The starting design was a 126-residue nanobody directed at a molybdopterin-binding protein, of which the target sequence may be a single domain.

Starting nanobody: EVQLVESGGGLVQPGGSLRLSCAASGRSVSGYWMAWYRQAPGKGRELVAGIFPDGDTEYADSVKGRFTISRDNAKNTLYLQMNSLRPEDTAVYYCVAGKVASSPDVYIMLHGLMYWGQGTLVTVSS

Target: MKVSARNKLAGTVKEVRLGAVMAIVKVQVGDNIVEAAITKDSAEDLGLKAGDQVTAMIKSTSVMIMK

Computed backbone of the complex, before any changes:
Amino acid sequence: MKVSARNKLAGTVKEVRLGAVMAIVKVQVGDNIVEAAITKDSAEDLGLKAGDQVTAMIKSTSVMIMK
Amino acid sequence: EVQLVESGGGLVQPGGSLRLSCAASGRSVSGYWMAWYRQAPGKGRELVAGIFPDGDTEYADSVKGRFTISRDNAKNTLYLQMNSLRPEDTAVYYCVAGKVASSPDVYIMLHGLMYWGQGTLVTVSS
């Protein structure tokens, strides 16, 4: 049995769009696109670009459930 | 490049305690997500505990309440306090560090900037 951390979504970067202070990173996870807003500086420091293999890690308190 | 060296593993009786250490070198890991994984013989690696740059922690259900992850950024070192050990906790324990890009609610970890230690064996046996 394997126990994994909650809200870890492995995928491939589809797009990185740099704004003035934030970056929008779109990650393909299976059939879904996860869109993350992260700081521009951290995106540049990490060197994120389309094609990169990444894991999006989302705090449980930041996940919304809709019925 | 980051190098990770685990220590503190050993043989312990059920109900005992161990404290694992993971010394990082090469660069500061204060901005990294760090974690302990374990691998029992014949099984895959599983996450045991993780700690994020902001200090938030996560635990596998099987160890919650028994294990405590912590870090000392001044010593560039990650710890795992393991209490109430069970035979099922027997495994090689690996230290992991991953560089992340972040905002308050989300981290992006680039797989090419993820580093693993060599592992330390913990055996829980009577």
């Amino acid at each position: 049995m394997k126990v994994s951390a909650r809200n870890k979504l492995a995928g491939t970067v589809k797009e990185v769009r740099l704004g003035a202070v934030m970056a929008i990173v779109k990650v393909q996870v299976g059939d879904n696109i996860v869109e993350a807003a992260i700081t521009k500086d951290s995106a540049e420091d990490l060197g994120l670009k389309a094609g990169d293999q990444v894991t999006a890690m989302i705090k449980s308190t930041s996940v919304m459930i809709m019925k | 490049e980051v190098q990770l060296v685990e220590s503190g593993g050993g043989l312990v009786q059920p109900g005992g305690s161990l404290r694992l250490s993971c010394a990082a070198s090469g660069r500061s890991v204060s901005g990294y997500w760090m974690a302990w994984y374990r691998q029992a013989p014949g099984k895959g690696r599983e996450l045991v505990a993780g700690i994020f740059p902001d200090g938030d922690t996560e635990y596998a259900d099987s160890v919650k309440g028994r294990f405590t992850i912590s870090r000392d950024n001044a010593k560039n070192t990650l710890y795992l306090q393991m209490n109430s050990l069970r035979p099922e906790d027997t495994a090689v324990y690996y230290c992991v560090a991953g560089k992340v890009a972040s905002s308050p609610d989300v981290y992006i970890m680039l797989h090419g900037l993820m580093y693993w230690g060599q592992g330390t064996l913990v055996t829980v046996s009577s």

All structures and effects described here were predicted by computation at the interface, and none was measured. Residues are numbered sequentially along each chain, without an antibody numbering scheme.

The nanobody's CDR3 loop lay along a target strand, pairing backbone to backbone through Asp105, Tyr107, Met109 and His111. Its Ile108 nestled among target Ile38, Leu48, Val54 and Ala56, while its Lys99 and Ala101 met the target helix bearing Ser42, Asp45 and Leu46. From CDR2, Asp54 and Glu58 formed salt bridges with target Lys59 and Lys8, respectively. This design was the current lead until a swap improved on it.

The first step was p.Pro104Tyr, in CDR3, where the proline's backbone hydrogen-bonded to target Lys59. Computed binding was essentially unchanged, and the swap was not kept. Tyrosine made the same bond, which suggested that the main chain mattered more here than the side chain.

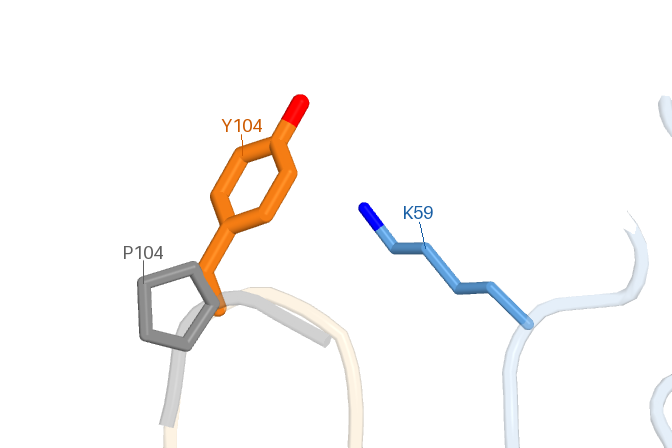
The p.Pro104Tyr swap beside target Lys59, with the old side chain gray, the new one orange and the target blue. Here and below, any dashes link polar atoms that lie close in one sampled model; the description keeps to bonds found in a majority of the models.

Next came p.His111Pro. This CDR3 histidine paired its backbone with target Gln53, rested against Gln53 and Val54, and hydrogen-bonded to Val54 and Thr55. The swap was predicted to weaken binding and was dropped. No reliable bound arrangement emerged, so the explanation remained tentative: proline lacks the backbone NH used in strand pairing.

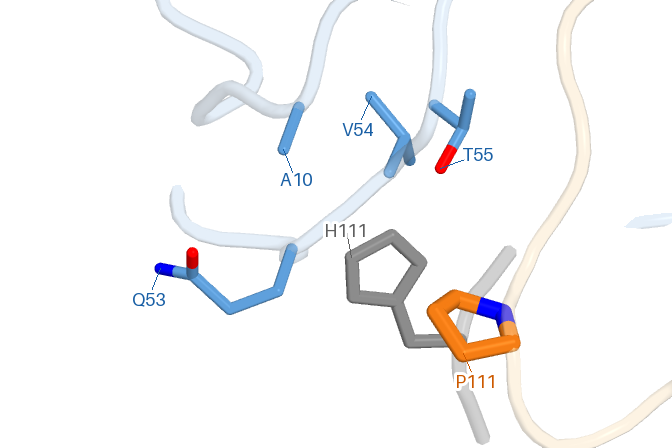
The p.His111Pro swap with target Gln53, Val54 and Thr55.

With p.Tyr107Trp, a larger ring replaced a CDR3 tyrosine that both paired with the backbone of target Met57 and leaned on that residue. Predicted binding held about level, so tyrosine stayed. Tryptophan kept the pairing but not the packing. Binder Lys64 gained contact with target Ser4 while binder Asp54 lost its salt bridge, changes that may have offset one another.

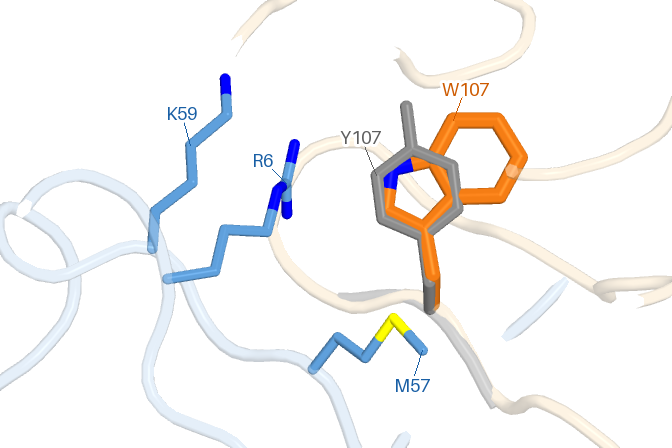
The p.Tyr107Trp swap near target Arg6, Met57 and Lys59.

The same tyrosine on target Met57 was then replaced by a small, branched residue in p.Tyr107Val. Computed binding went up, and this design became the current lead. Valine likewise kept only the backbone pairing, and the Asp54 bridge again disappeared, as did binder Ser103's contact with target Ile38. However, binder Tyr59 now lay against target Lys2 and paired with the backbone of Val3 and Ala5. Valine's preference for extended strands may have helped the nanobody settle differently.

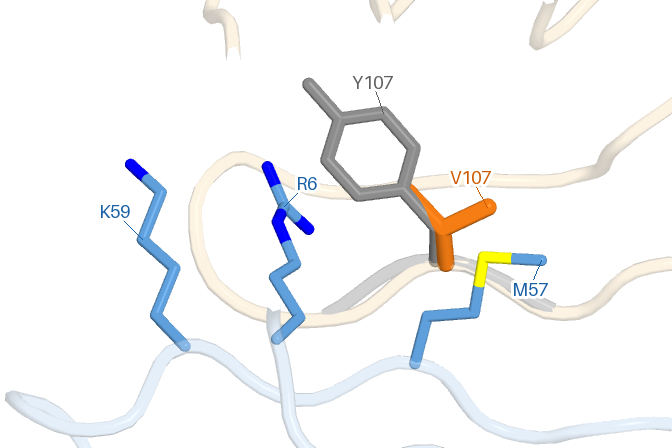
The p.Tyr107Val swap near target Arg6, Met57 and Lys59.

One position earlier, p.Val106Leu lengthened a side chain that rested on target Ala36. The result was a large predicted loss, and valine was retained. Leucine reached target Ile58 as well, but binder Tyr59 lost its backbone pairing and binder Asp61 its hydrogen bond to target Ser4. The extra bulk probably shifted the nanobody, so that a contact gained locally came at a cost elsewhere.

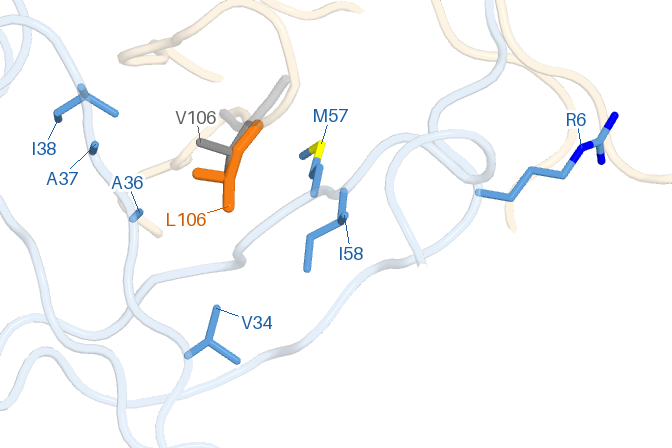
The p.Val106Leu swap amid target residues including Ala36, Ile38 and Ile58.

The step p.Lys99Ser shortened a CDR3 lysine that formed a salt bridge with target Asp45 and lay across Leu46. Computed binding fell sharply, and the swap was discarded. Serine only grazed Leu46, and binder Glu58 and Tyr59 lost contacts near the target's N-terminus. Lysine seemed to suit this helix by offering both a long hydrocarbon stem and a positive tip.

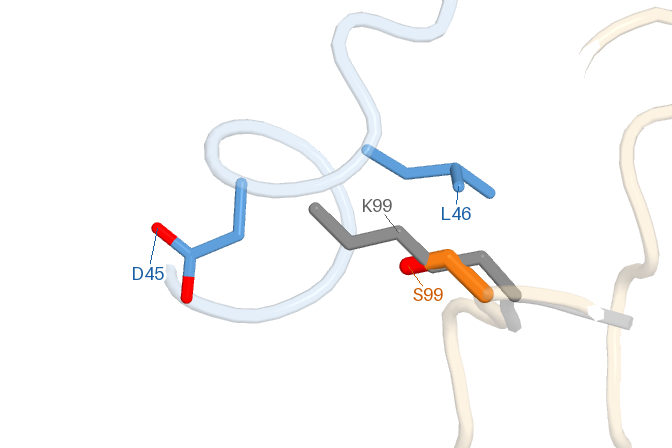
The p.Lys99Ser swap facing target Asp45 and Leu46.

In p.His111Ser, a small polar residue replaced the histidine that engaged target Gln53, Val54 and Thr55. This was predicted to weaken binding, leaving the current lead in place. Serine held on to Gln53 but gave up Val54 and Thr55, probably because it was too short to span them as the ring had.

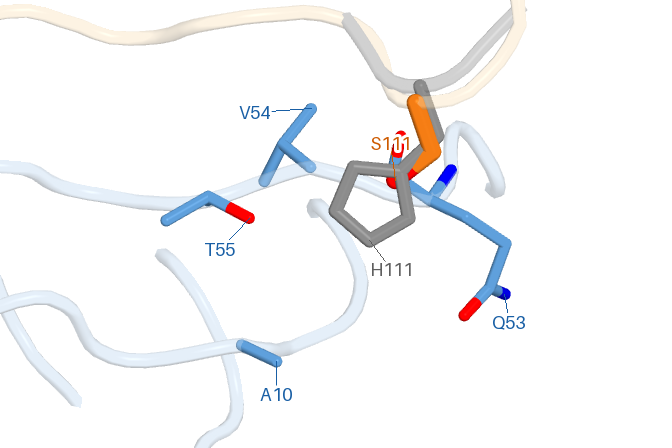
The p.His111Ser swap alongside target Gln53, Val54 and Thr55.

Then p.His111Lys put a long, charged chain in place of that histidine, against the same stretch of target strand. Predicted binding dropped steeply, and histidine stayed. Lysine also engaged only target Gln53, and some CDR2 contacts were lost. Length alone apparently could not replace a rigid ring with well-placed hydrogen-bonding atoms.

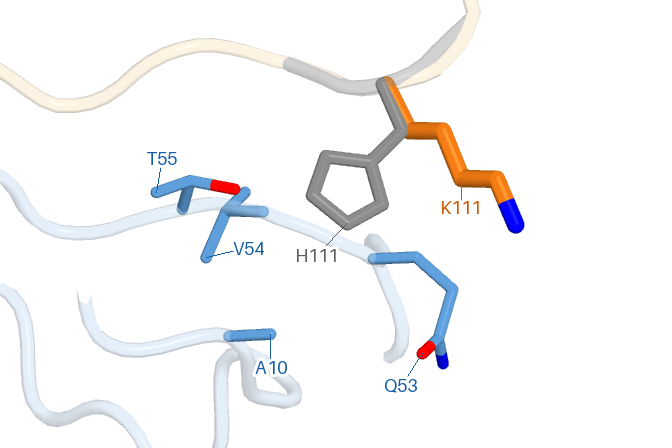
The p.His111Lys swap alongside target Gln53, Val54 and Thr55.

The swap p.Ser103Gly removed a CDR3 side chain that hydrogen-bonded to the backbone of target Ala37. It was predicted to strengthen binding and joined Val107 in the current lead. Glycine merely brushed target Ala37, Ile38 and Thr39, and binder Lys64 stopped packing against target Ser4, so the contacts did not explain the gain. Glycine may have let the loop turn with less strain in a tight space.

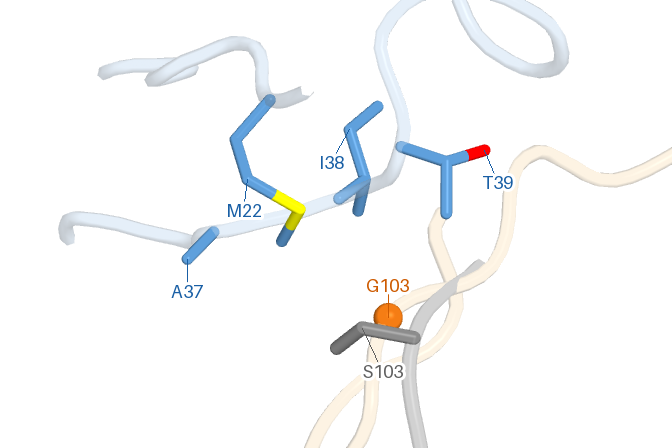
The p.Ser103Gly swap near target Met22, Ala37, Ile38 and Thr39.

Nearby, p.Ala101Asn enlarged an alanine tucked against target Ser42 and Leu46. Computed binding went down by a wide margin, and alanine was kept. Asparagine preserved those contacts, reached target Ile38 and hydrogen-bonded to the backbone of Ser42, none of which accounted for a loss. Crowding, or the cost of stripping water from an amide beside hydrophobic residues, may have outweighed the additions.

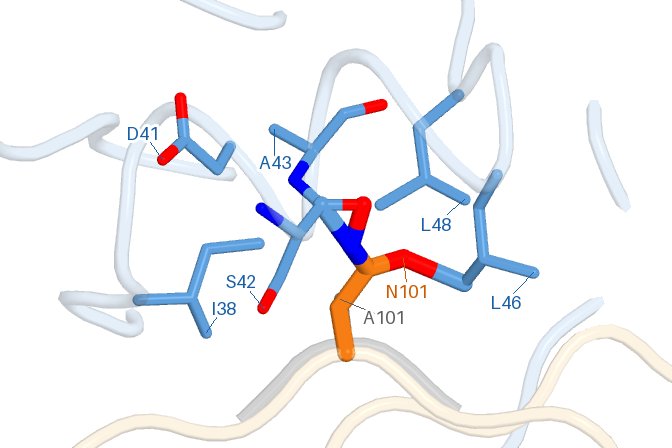
The p.Ala101Asn swap with target residues including Ile38, Ser42 and Leu46.

In CDR2, p.Tyr59Ile replaced the tyrosine that touched target Lys2 and paired with Val3 and Ala5. Predicted binding hardly moved, and the swap was not carried forward. Isoleucine and binder Lys64 settled against target Val3, while the pairing, hydrogen bonds to target Ser4 and a salt bridge from binder Asp56 to target Lys59 vanished. Either hydrophobic contact compensated, or those polar bonds were worth less than they appeared.

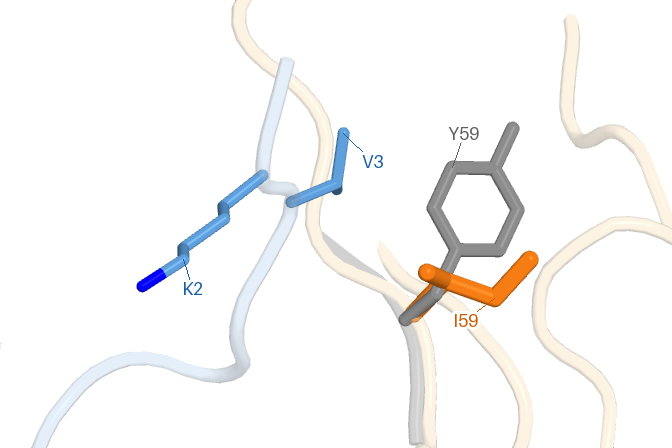
The p.Tyr59Ile swap beside target Lys2 and Val3.

The following step applied p.His111Pro to the current lead, whose histidine still held target Gln53, Val54 and Thr55. A large predicted loss ruled it out. Proline lay against Val54, as binder Leu110 now did, but made none of the histidine's hydrogen bonds. This fitted the idea that proline interrupted the end of the strand pairing.

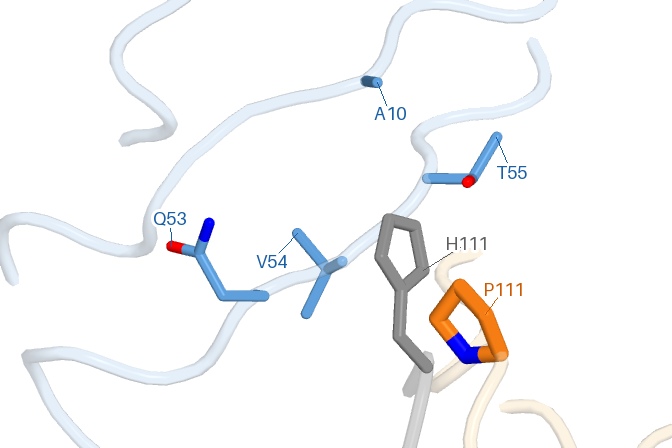
The p.His111Pro swap with target Ala10, Gln53, Val54 and Thr55.

With Gly103 now present, p.His111Lys was also repeated, replacing the same ring on target Gln53 through Thr55. Computed binding went down, and the current lead stood. Lysine again kept only the Gln53 contacts. This time the CDR2 contacts survived, which pointed to the missing interactions with target Val54 and Thr55 as the likely cost.

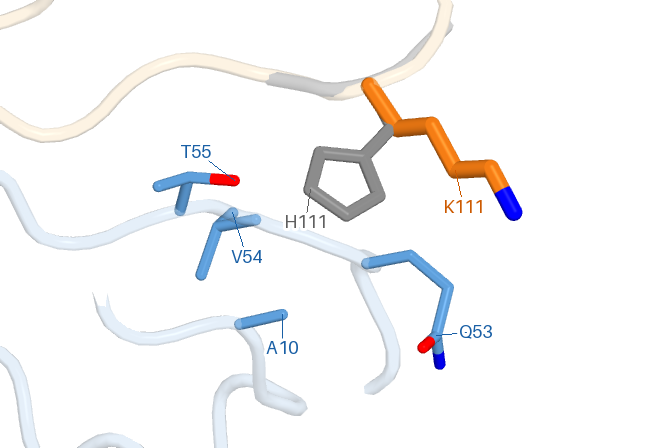
The p.His111Lys swap with target Ala10, Gln53, Val54 and Thr55.

The swap p.Val100Phe introduced an aromatic ring where a CDR3 valine only skimmed target Leu46. It brought a predicted loss and was set aside. Phenylalanine engaged Leu46 no more closely. In CDR2, Asp56 traded its bridge to target Lys59 for a hydrogen bond to target Ser4, and binder Glu58 and Tyr59 lost packing. The ring may have disturbed the nanobody's seating without finding any surface to cover.

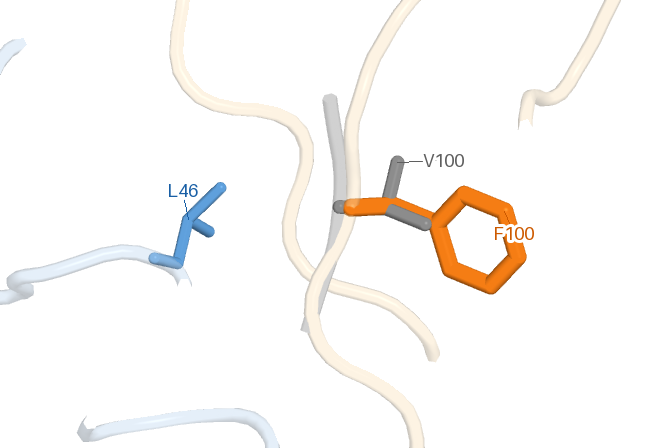
The p.Val100Phe swap near target Leu46.

Back in CDR2, p.Glu58Asp shortened an acidic side chain by one carbon. The glutamate touched target Ala5, hydrogen-bonded to the backbone of Arg6 and formed a salt bridge with Lys8. The swap was predicted to weaken binding greatly and was not adopted. Aspartate kept Ala5 and Lys8 but lost Arg6, and neighboring binder Tyr59 lost its contacts, although others appeared elsewhere. Since the charge was unchanged, reach seemed to be what mattered.

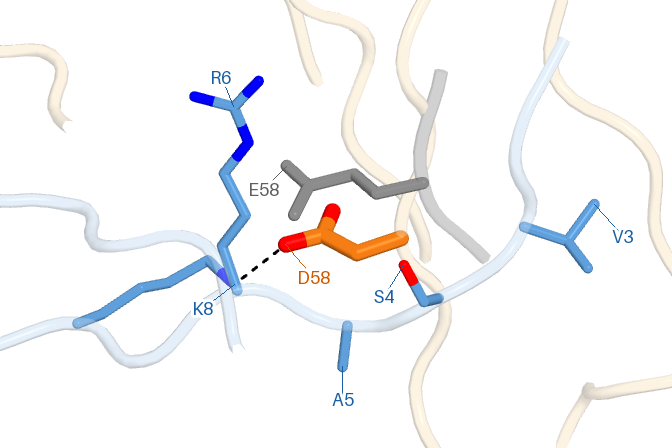
The p.Glu58Asp swap with target residues including Ala5, Arg6 and Lys8.

In p.Lys99Trp, a bulky neutral ring replaced the lysine that bridged to target Asp45 and covered Leu46. Computed binding fell far below that of the current lead, so lysine remained. Tryptophan touched both residues but could not form the salt bridge, and binder Tyr59 lost its contacts even as binder Asp54 regained target Lys59. Together with the serine result, this suggested a need for a long, flexible, positive side chain.

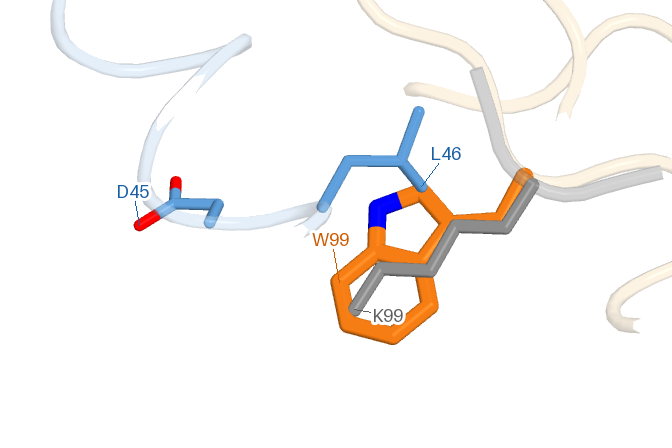
The p.Lys99Trp swap facing target Asp45 and Leu46.

Next, p.Gly103Val added a branched side chain where glycine lightly touched target Ala37, Ile38 and Thr39. The predicted loss was large, and glycine stayed. Valine pressed against Ile38, but binder Ser102 lost its backbone pairing with target Thr39. Binder Pro104 switched from target Lys59 to Arg6, while binder Asp105 formed a salt bridge with Lys59. The loop appeared to have been pushed out of place, consistent with little room at this position.

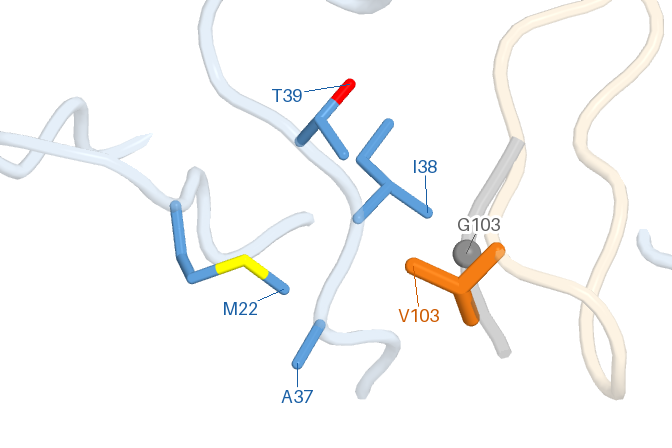
The p.Gly103Val swap near target Met22, Ala37, Ile38 and Thr39.

The step p.Glu58Gly removed the side chain that engaged target Ala5, Arg6 and Lys8. Computed binding declined steeply, and the swap was rejected. Glycine made only a glancing contact with target Ser4, and binder Tyr59 and Asp61 lost their hydrogen bonds. As with aspartate, the result suggested that the full glutamate helped hold the target's N-terminal segment in position.

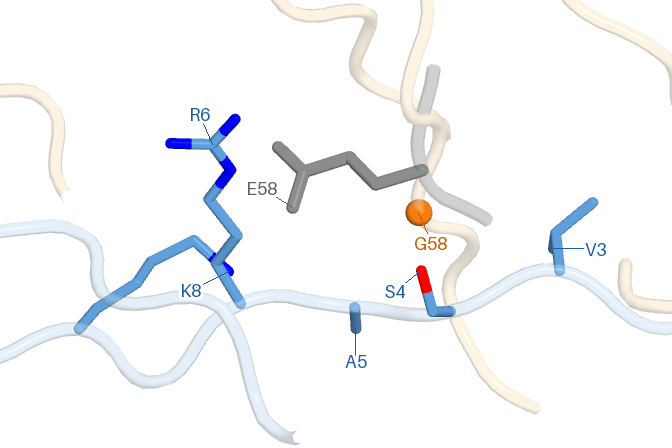
The p.Glu58Gly swap with target residues including Ser4, Arg6 and Lys8.

The swap p.Gly112Ser changed a CDR3 glycine that had no consistent contact with the target. It gave a predicted gain and entered the current lead. Serine had no lasting contact either, so the interface offered no direct explanation. A less flexible residue may have steadied the loop beside binder His111.

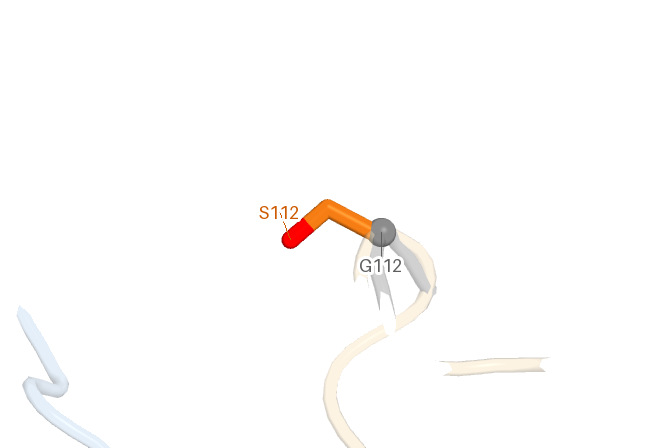
The p.Gly112Ser swap, with no target residue close enough to be drawn.

The best design overall combined p.Tyr107Val, p.Ser103Gly and p.Gly112Ser. Its predicted binding was far stronger than that of the starting nanobody, and its interface was modelled with confidence.

Final nanobody: EVQLVESGGGLVQPGGSLRLSCAASGRSVSGYWMAWYRQAPGKGRELVAGIFPDGDTEYADSVKGRFTISRDNAKNTLYLQMNSLRPEDTAVYYCVAGKVASGPDVVIMLHSLMYWGQGTLVTVSS

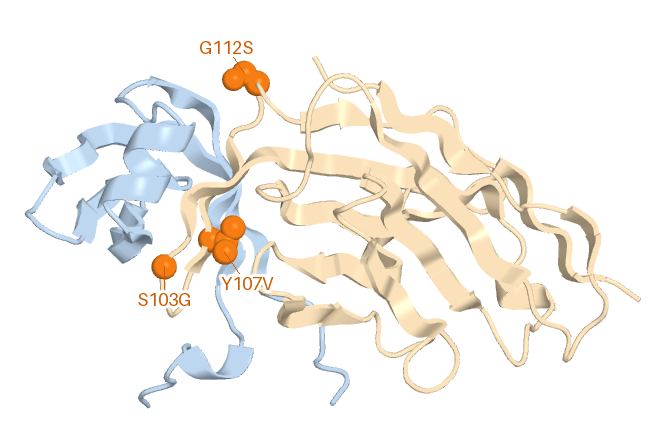
The whole final complex, with the target pale blue, the nanobody pale orange and the side chains that differ from the start as orange spheres.

Taken together, the predictions favored a binder whose CDR3 ran as a strand along target Gln53 to Lys59, paired through the backbones of binder positions 105, 107, 109 and 111. Within that strand they preferred valine to an aromatic ring at 107, valine to leucine at 106, and histidine at 111 for its reach to target Val54 and Thr55. Binder Ile108, Met109 and Leu110 supplied hydrophobic contact, though they were never varied. Around the strand, glycine did best at 103 and serine was preferred at 112, probably through their effects on loop shape.

Against the target helix, the predictions favored a small alanine at binder position 101 and lysine at 99. That lysine touched only target Leu46 in the final model, so its salt bridge may not have been its whole contribution. In CDR2 they favored a full-length glutamate at 58, able to reach both target Arg6 and Lys8, whereas binder positions 59 and 104 each tolerated the one substitute tried.

The predictions argued against extra bulk at binder positions 100, 101, 103 and 106, proline at 111, a shorter side chain at 58, and neutral replacements at 99. Against this target, side chains that appeared to let the backbone sit comfortably fared better than larger ones that simply touched more residues.